Q: The target is an RNA-binding S4 domain-containing protein from Actinomycetes, possibly just one domain of it: MTAPAEADSAPVRIDVWVWAVRLVKTRTLAGEACKAGHVKLNGQAVKPSQTVVPGDRVRVWVEHREHDVEVVRTIRKRVGAAVAATCYIDHSPPPPPKEILLSMPRRDRGTGRPTKKERREIDRLQGRR

The starting binder is a nanobody, numbered sequentially along its chain: EVQLVESGGGVVQPGGSLRLSCAASGSISSNYHMAWYRQAPGKQRELVALITASGGIISADSVKGRFTISRVNAKDTVYLQMNSLRPEDTALYYCYMKDLPRSGQKDYWGQGTLVTVSS

The two are predicted to dock like this:
Amino acid sequence: MTAPAEADSAPVRIDVWVWAVRLVKTRTLAGEACKAGHVKLNGQAVKPSQTVVPGDRVRVWVEHREHDVEVVRTIRKRVGAAVAATCYIDHSPPPPPKEILLSMPRRDRGTGRPTKKERREIDRLQGRR
Amino acid sequence: EVQLVESGGGVVQPGGSLRLSCAASGSISSNYHMAWYRQAPGKQRELVALITASGGIISADSVKGRFTISRVNAKDTVYLQMNSLRPEDTALYYCYMKDLPRSGQKDYWGQGTLVTVSS
Repeated sequence: MTAPAEADSAPVRIDVWVWAVRLVKTRTLAGEACKAGHVKLNGQAVKPSQTVVPGDRVRVWVEHREHDVEVVRTIRKRVGAAVAATCYIDHSPPPPPKEILLSMPRRDRGTGRPTKKERREIDRLQGRR
Repeated sequence: EVQLVESGGGVVQPGGSLRLSCAASGSISSNYHMAWYRQAPGKQRELVALITASGGIISADSVKGRFTISRVNAKDTVYLQMNSLRPEDTALYYCYMKDLPRSGQKDYWGQGTLVTVSS
């Protein structure tokens, strides 16, 4: 079974797809990003094996940049940059000094969150997220 | 858990029409994509048409202008109206749903309904 005709729309594993469309540099890094919670599918962290279809929304945090894309074509082989760009609609935020300041204060605190006691105040802030 | 039941497949001459139906039942969230995929012998499964949770429609180029996907909200049912059928449309047509609850996305597939377009 050759890739060309089948690559456009069949469901594809999300770790394969983010690599194939050049959002992540290698298959290994794509799998690691999924496991680390740095890849979201329709707003939820996912296992690398979760599939994507056209219309799905994918967010990838990699190299200090957030990519936020809508799936158009579900290719499974890595393509050149021009072709990759046709495979999704780009909704990524602009490169943001401000996004760093406001949105993600706790992401890298080693996931060791404060317990739930005083965290009600944090929930109020994050409730608007 | 969701069950998908397709119907409407059959044998038709080129140029003819068929209408496929797929009813979803079970624990369905209020937010889901529904789609038709097809698979011809020896080929990979390909998208025919998809209707997103928000109502957006995506169709394969090979079927645009000939096939129309639609949904009846009250019945959790998706339809595929297939007009101007060609022999290359012969395939097993699968209903697909991606359920998008607030936690835990799931893919569901029907068993498929056969469409044969033969001269």

How does it sit on the target?

A: All structures and effects described here come from computation, not from experiment. CDR3 supplies much of the interface: Y96 lies against target V53, K98 forms a salt bridge with target D56, D107 hydrogen-bonds to target T51, and the stretch from L100 to Q105 meets target L41, N42 and Q44. H33 in CDR1 also bonds to target D56, while L50 and I58 in CDR2 cover target V53 and P54. Framework residues Y37 and W109 rest on target P11.

Q: What does D107T do to binding?

A: It is predicted to impair binding severely. The CDR3 aspartate hydrogen-bonds to target T51, but with threonine the binder has no reliable placement, so its new contacts are unknown. Threonine branches close to the backbone and may fit poorly here. The starting design remains the running best.

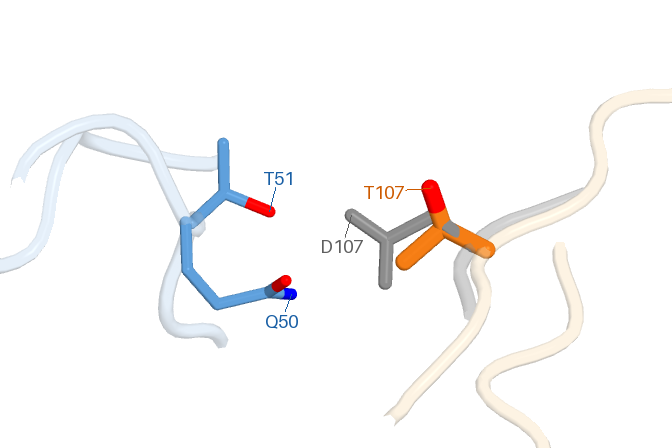
D107T laid onto the earlier design's pose, with the old side chain gray, the new one orange, and target Q50 and T51 blue. Dashes in these pictures mark polar contacts in a single prediction; only those that persist from model to model count as bonds in the text.

Q: Does Y96V retain, exceed or fall short of the binding of the running best?

A: It falls far short in the prediction and is dropped. The CDR3 tyrosine leans on target V53, whereas the valine variant yields no trustworthy complex. Valine is hydrophobic too, but probably too short to fill the space of an aromatic ring.

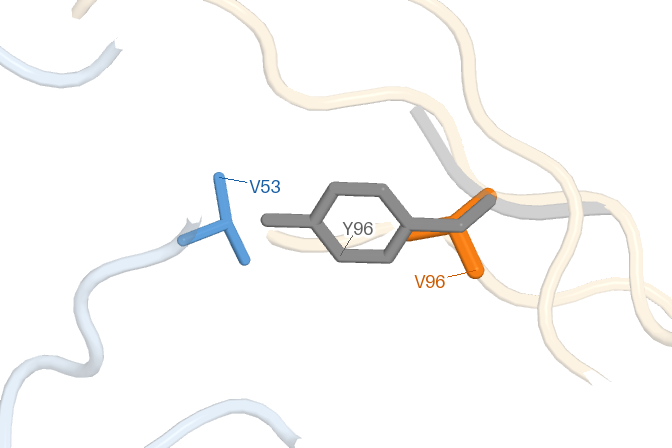
Y96V laid onto the earlier design's pose, beside target V53.

Q: Does the binder bind the target better with S103A?

A: No, predicted binding is about the same. Serine and alanine at this CDR3 position both just graze target Q44, so the hydroxyl seems to add little. Binder Q105 loses its packing against target Q44 at no evident cost. Serine stays.

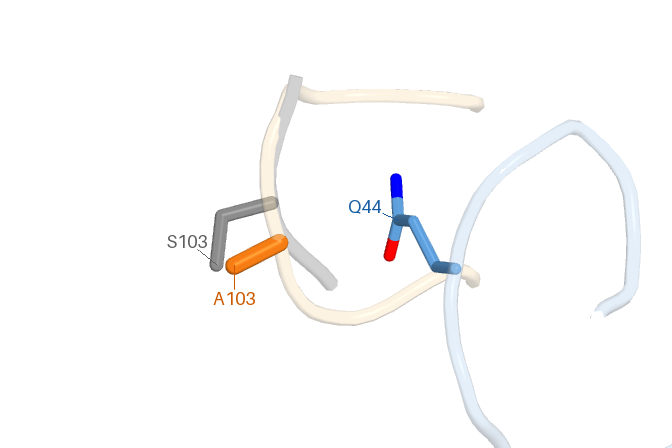
S103A beside target Q44.

Q: Can you tell me whether K98N damages the interface?

A: Yes, binding is expected to suffer badly, so lysine is kept. From CDR3 it lies against target D56, forms a salt bridge with it, and hydrogen-bonds to the backbone of target T51. The asparagine variant cannot be placed with confidence. A short, neutral side chain presumably lacks both the reach and the charge for this site.

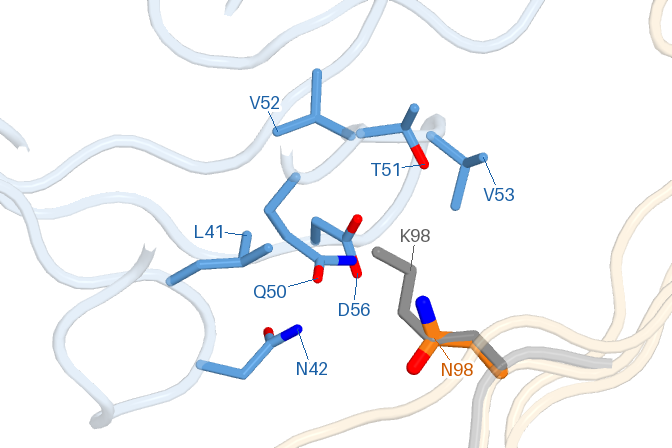
K98N laid onto the earlier design's pose, with target residues including T51, V53 and D56.

Q: True or false: compared with the running best, G56R changes binding very little.

A: False; predicted binding improves. The CDR2 glycine has no consistent contact with the target, while arginine reaches target E70 and forms a salt bridge. The gain could come from that pairing or simply from replacing a flexible glycine, and this step alone cannot separate the two. G56R enters the running best.

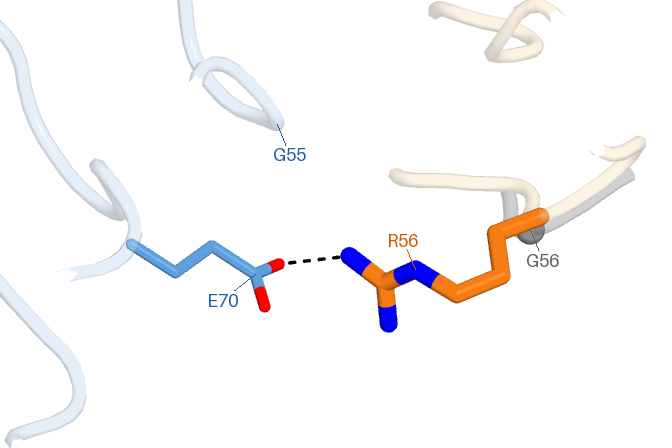
G56R with target G55 and E70.

Q: Which binds more tightly, the L50I variant or the running best?

A: The L50I variant does in the prediction, and the mutation is carried forward with G56R. Leucine in CDR2 sits against target V53, and isoleucine meets both V53 and its neighbor P54. Moving the branch point keeps the side chain hydrophobic and may match the shape of this nonpolar patch better.

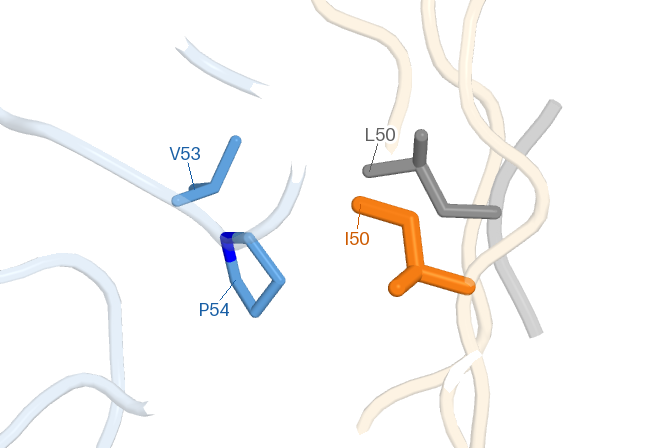
L50I with target V53 and P54.

Q: Explain what L100N does to binding.

A: It greatly impairs modelled binding and is set aside. In the running best, this CDR3 leucine only brushes target N42. Asparagine gains a hydrogen bond to that residue, but binder R102 and G104 lose their backbone hydrogen bonds to target Q44, and binder Q105 no longer packs against it. The new polar contact seems to come at the expense of the surrounding loop's fit.

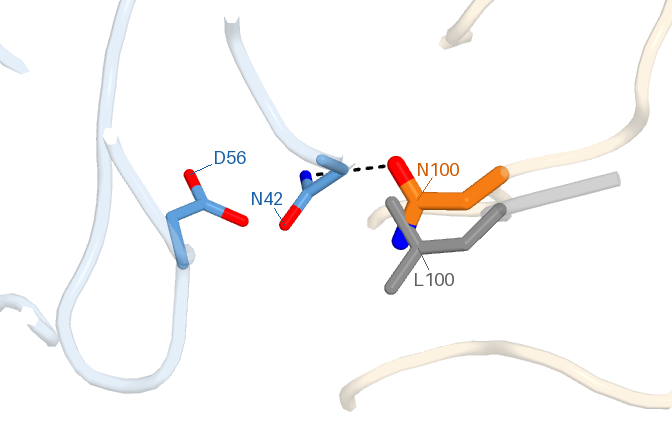
L100N with target N42 and D56.

Q: Does L100I match the binding of the running best, exceed it or fall short?

A: It is predicted to exceed it. Where leucine makes glancing contact with target N42, isoleucine settles against it. Even a polar residue offers surface for packing, and isoleucine's shape apparently suits this one. L100I joins G56R+L50I in the running best.

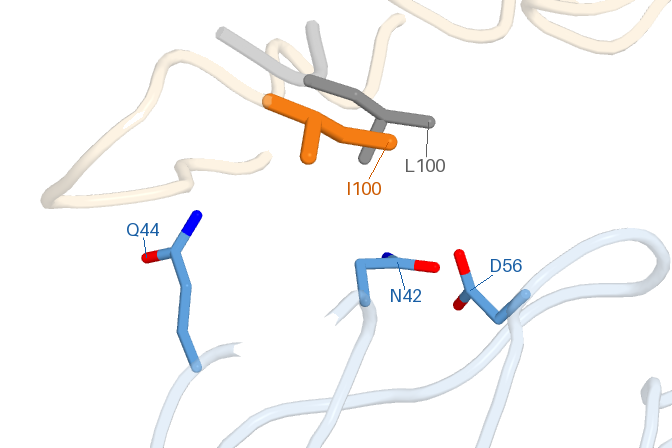
L100I with target N42, Q44 and D56.

Q: Is binding better with D107S?

A: No, it is computed to be about the same, and aspartate stays. The hydrogen bond to target T51 gives way to a light touch from serine, so neither that bond nor the charge looks essential. This suggests that the earlier trouble lies in threonine's branched shape, although the two mutations are made in different backgrounds.

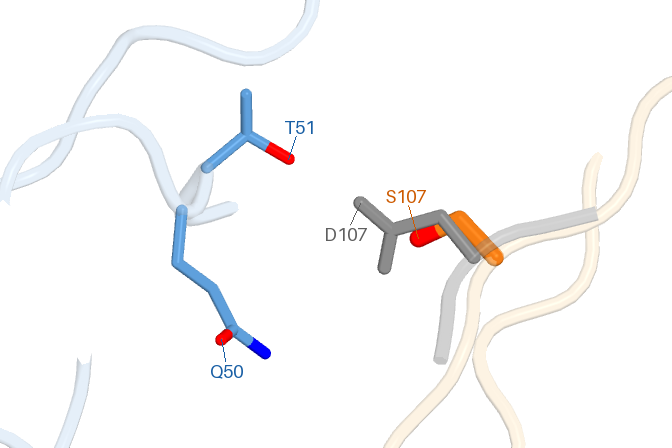
D107S with target Q50 and T51.

Q: Would R56E damage the interface?

A: No, binding is expected to hold, though the running best keeps arginine. The salt bridge with target E70 is replaced by two negative charges close together, and binder I50 loses its contact with target P54. These contacts do not explain the unchanged outcome. They cast doubt on the salt bridge and the P54 contact as the sources of the earlier gains.

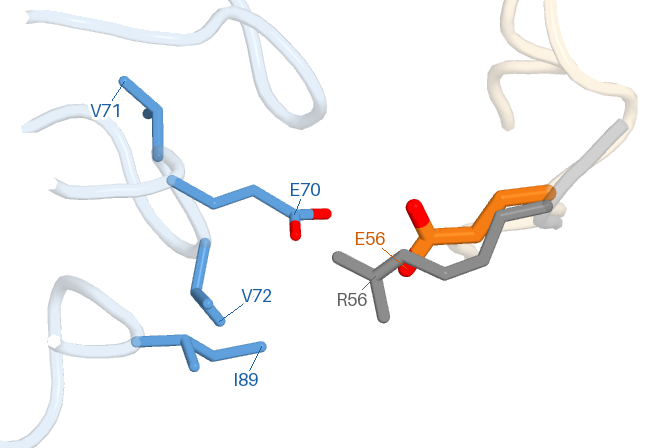
R56E with target E70, V71, V72 and I89.

Q: True or false: Q105L makes very little difference to binding relative to the running best.

A: False; predicted binding deteriorates sharply. The CDR3 glutamine hydrogen-bonds to target N42 and the backbone of target L41, while resting against target L41 and Q44. Leucine keeps that packing and adds target Q50, but its side chain can make neither bond. Extra nonpolar contact apparently cannot replace the amide, and glutamine is retained.

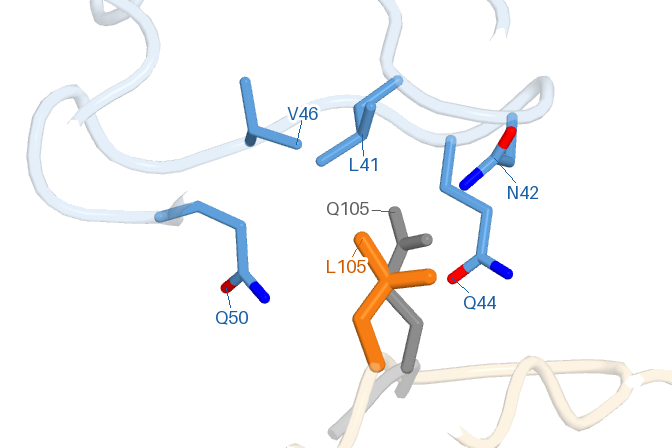
Q105L with target L41, N42, Q44, V46 and Q50.

Q: Compare S103D with the running best: which holds the target more tightly?

A: Neither; they look equivalent in the prediction, so nothing is carried forward. Aspartate, like serine, only skims target Q44, and its negative charge finds no new partner.

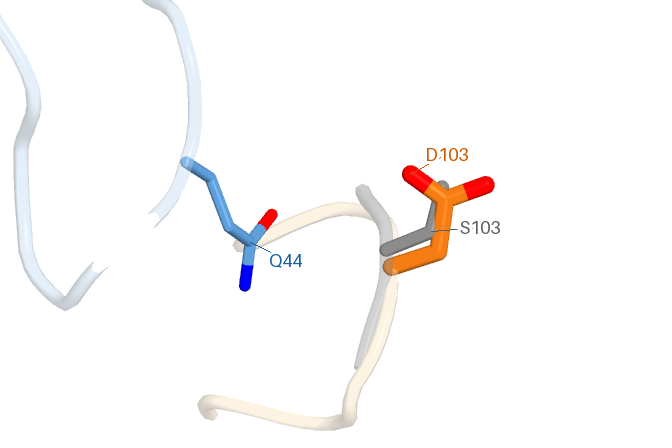
S103D beside target Q44.

Q: What effect does S103T have on binding?

A: It leaves computed binding essentially unchanged, and serine again stays. Threonine has the same faint contact with target Q44. With alanine and aspartate also tolerated, this side chain probably contributes little to the interface.

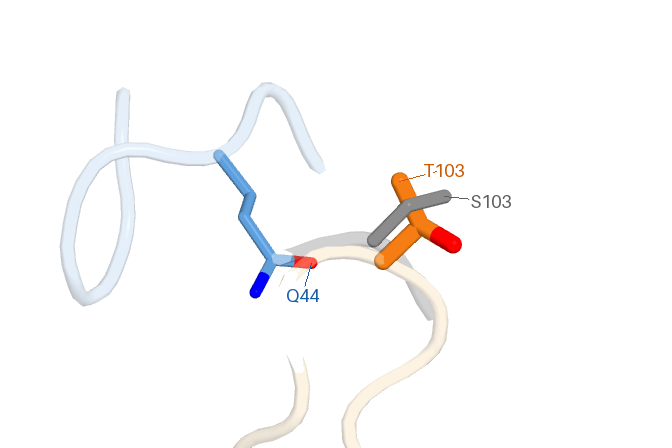
S103T beside target Q44.

Q: Does Y96F retain the binding of the running best, surpass it or fall below it?

A: It is predicted to retain it, which leaves tyrosine in place. Phenylalanine preserves the contact with target V53 and also meets target P11. Taken with the valine result, this suggests that the ring matters and the hydroxyl is dispensable.

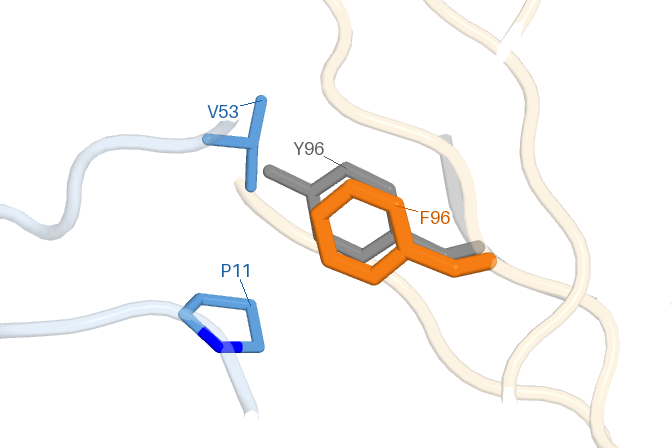
Y96F with target P11 and V53.

Q: Does the binder do better with R56A?

A: No, modelled binding is about the same, and arginine remains. Alanine gives up the salt bridge with target E70 and makes no lasting contact of its own. Since arginine, glutamate and alanine perform alike, the benefit may come from replacing glycine and thereby steadying CDR2.

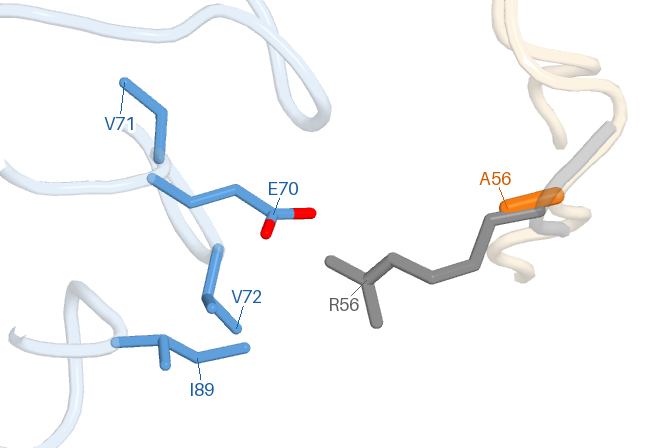
R56A with target E70, V71, V72 and I89.

Q: Which design is best overall?

A: The one carrying L50I+G56R+L100I, which has a confidently modelled interface and is predicted to bind far better than the start: EVQLVESGGGVVQPGGSLRLSCAASGSISSNYHMAWYRQAPGKQRELVAIITASGRIISADSVKGRFTISRVNAKDTVYLQMNSLRPEDTALYYCYMKDIPRSGQKDYWGQGTLVTVSS

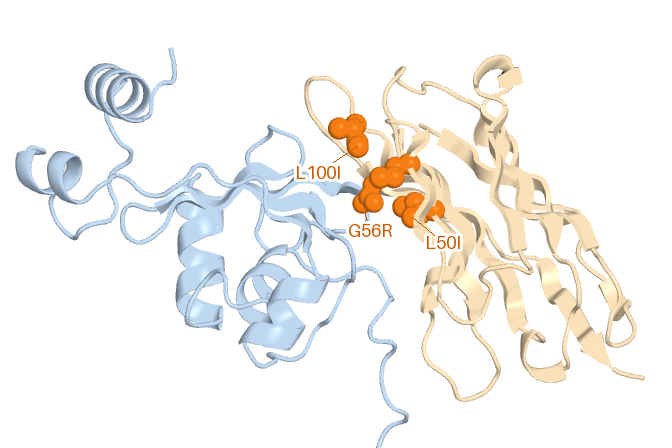
The whole final complex, with the target pale blue, the binder pale orange and the side chains of L50I+G56R+L100I as orange spheres.

Q: What does this target want from a binder?

A: The predictions favor a CDR3 with a long, positive side chain at 98 for target D56 and the T51 backbone, a glutamine at 105 to hydrogen-bond with target L41 and N42, and an aromatic ring at 96 against target V53. They prefer isoleucine to leucine at binder 50, over target V53 and P54, and at binder 100, against target N42. Binder H33, Y37, L47, I58 and W109 also line the interface, but no step tests them.

Binder position 56 appears to favor a residue other than glycine, whatever its charge, while 103 accepts every replacement tried and 107 takes aspartate or serine. The changes to avoid, according to the predictions, are shrinking the ring at 96 to valine, putting asparagine at 98 or 100, trading the amide at 105 for leucine, and placing threonine at 107.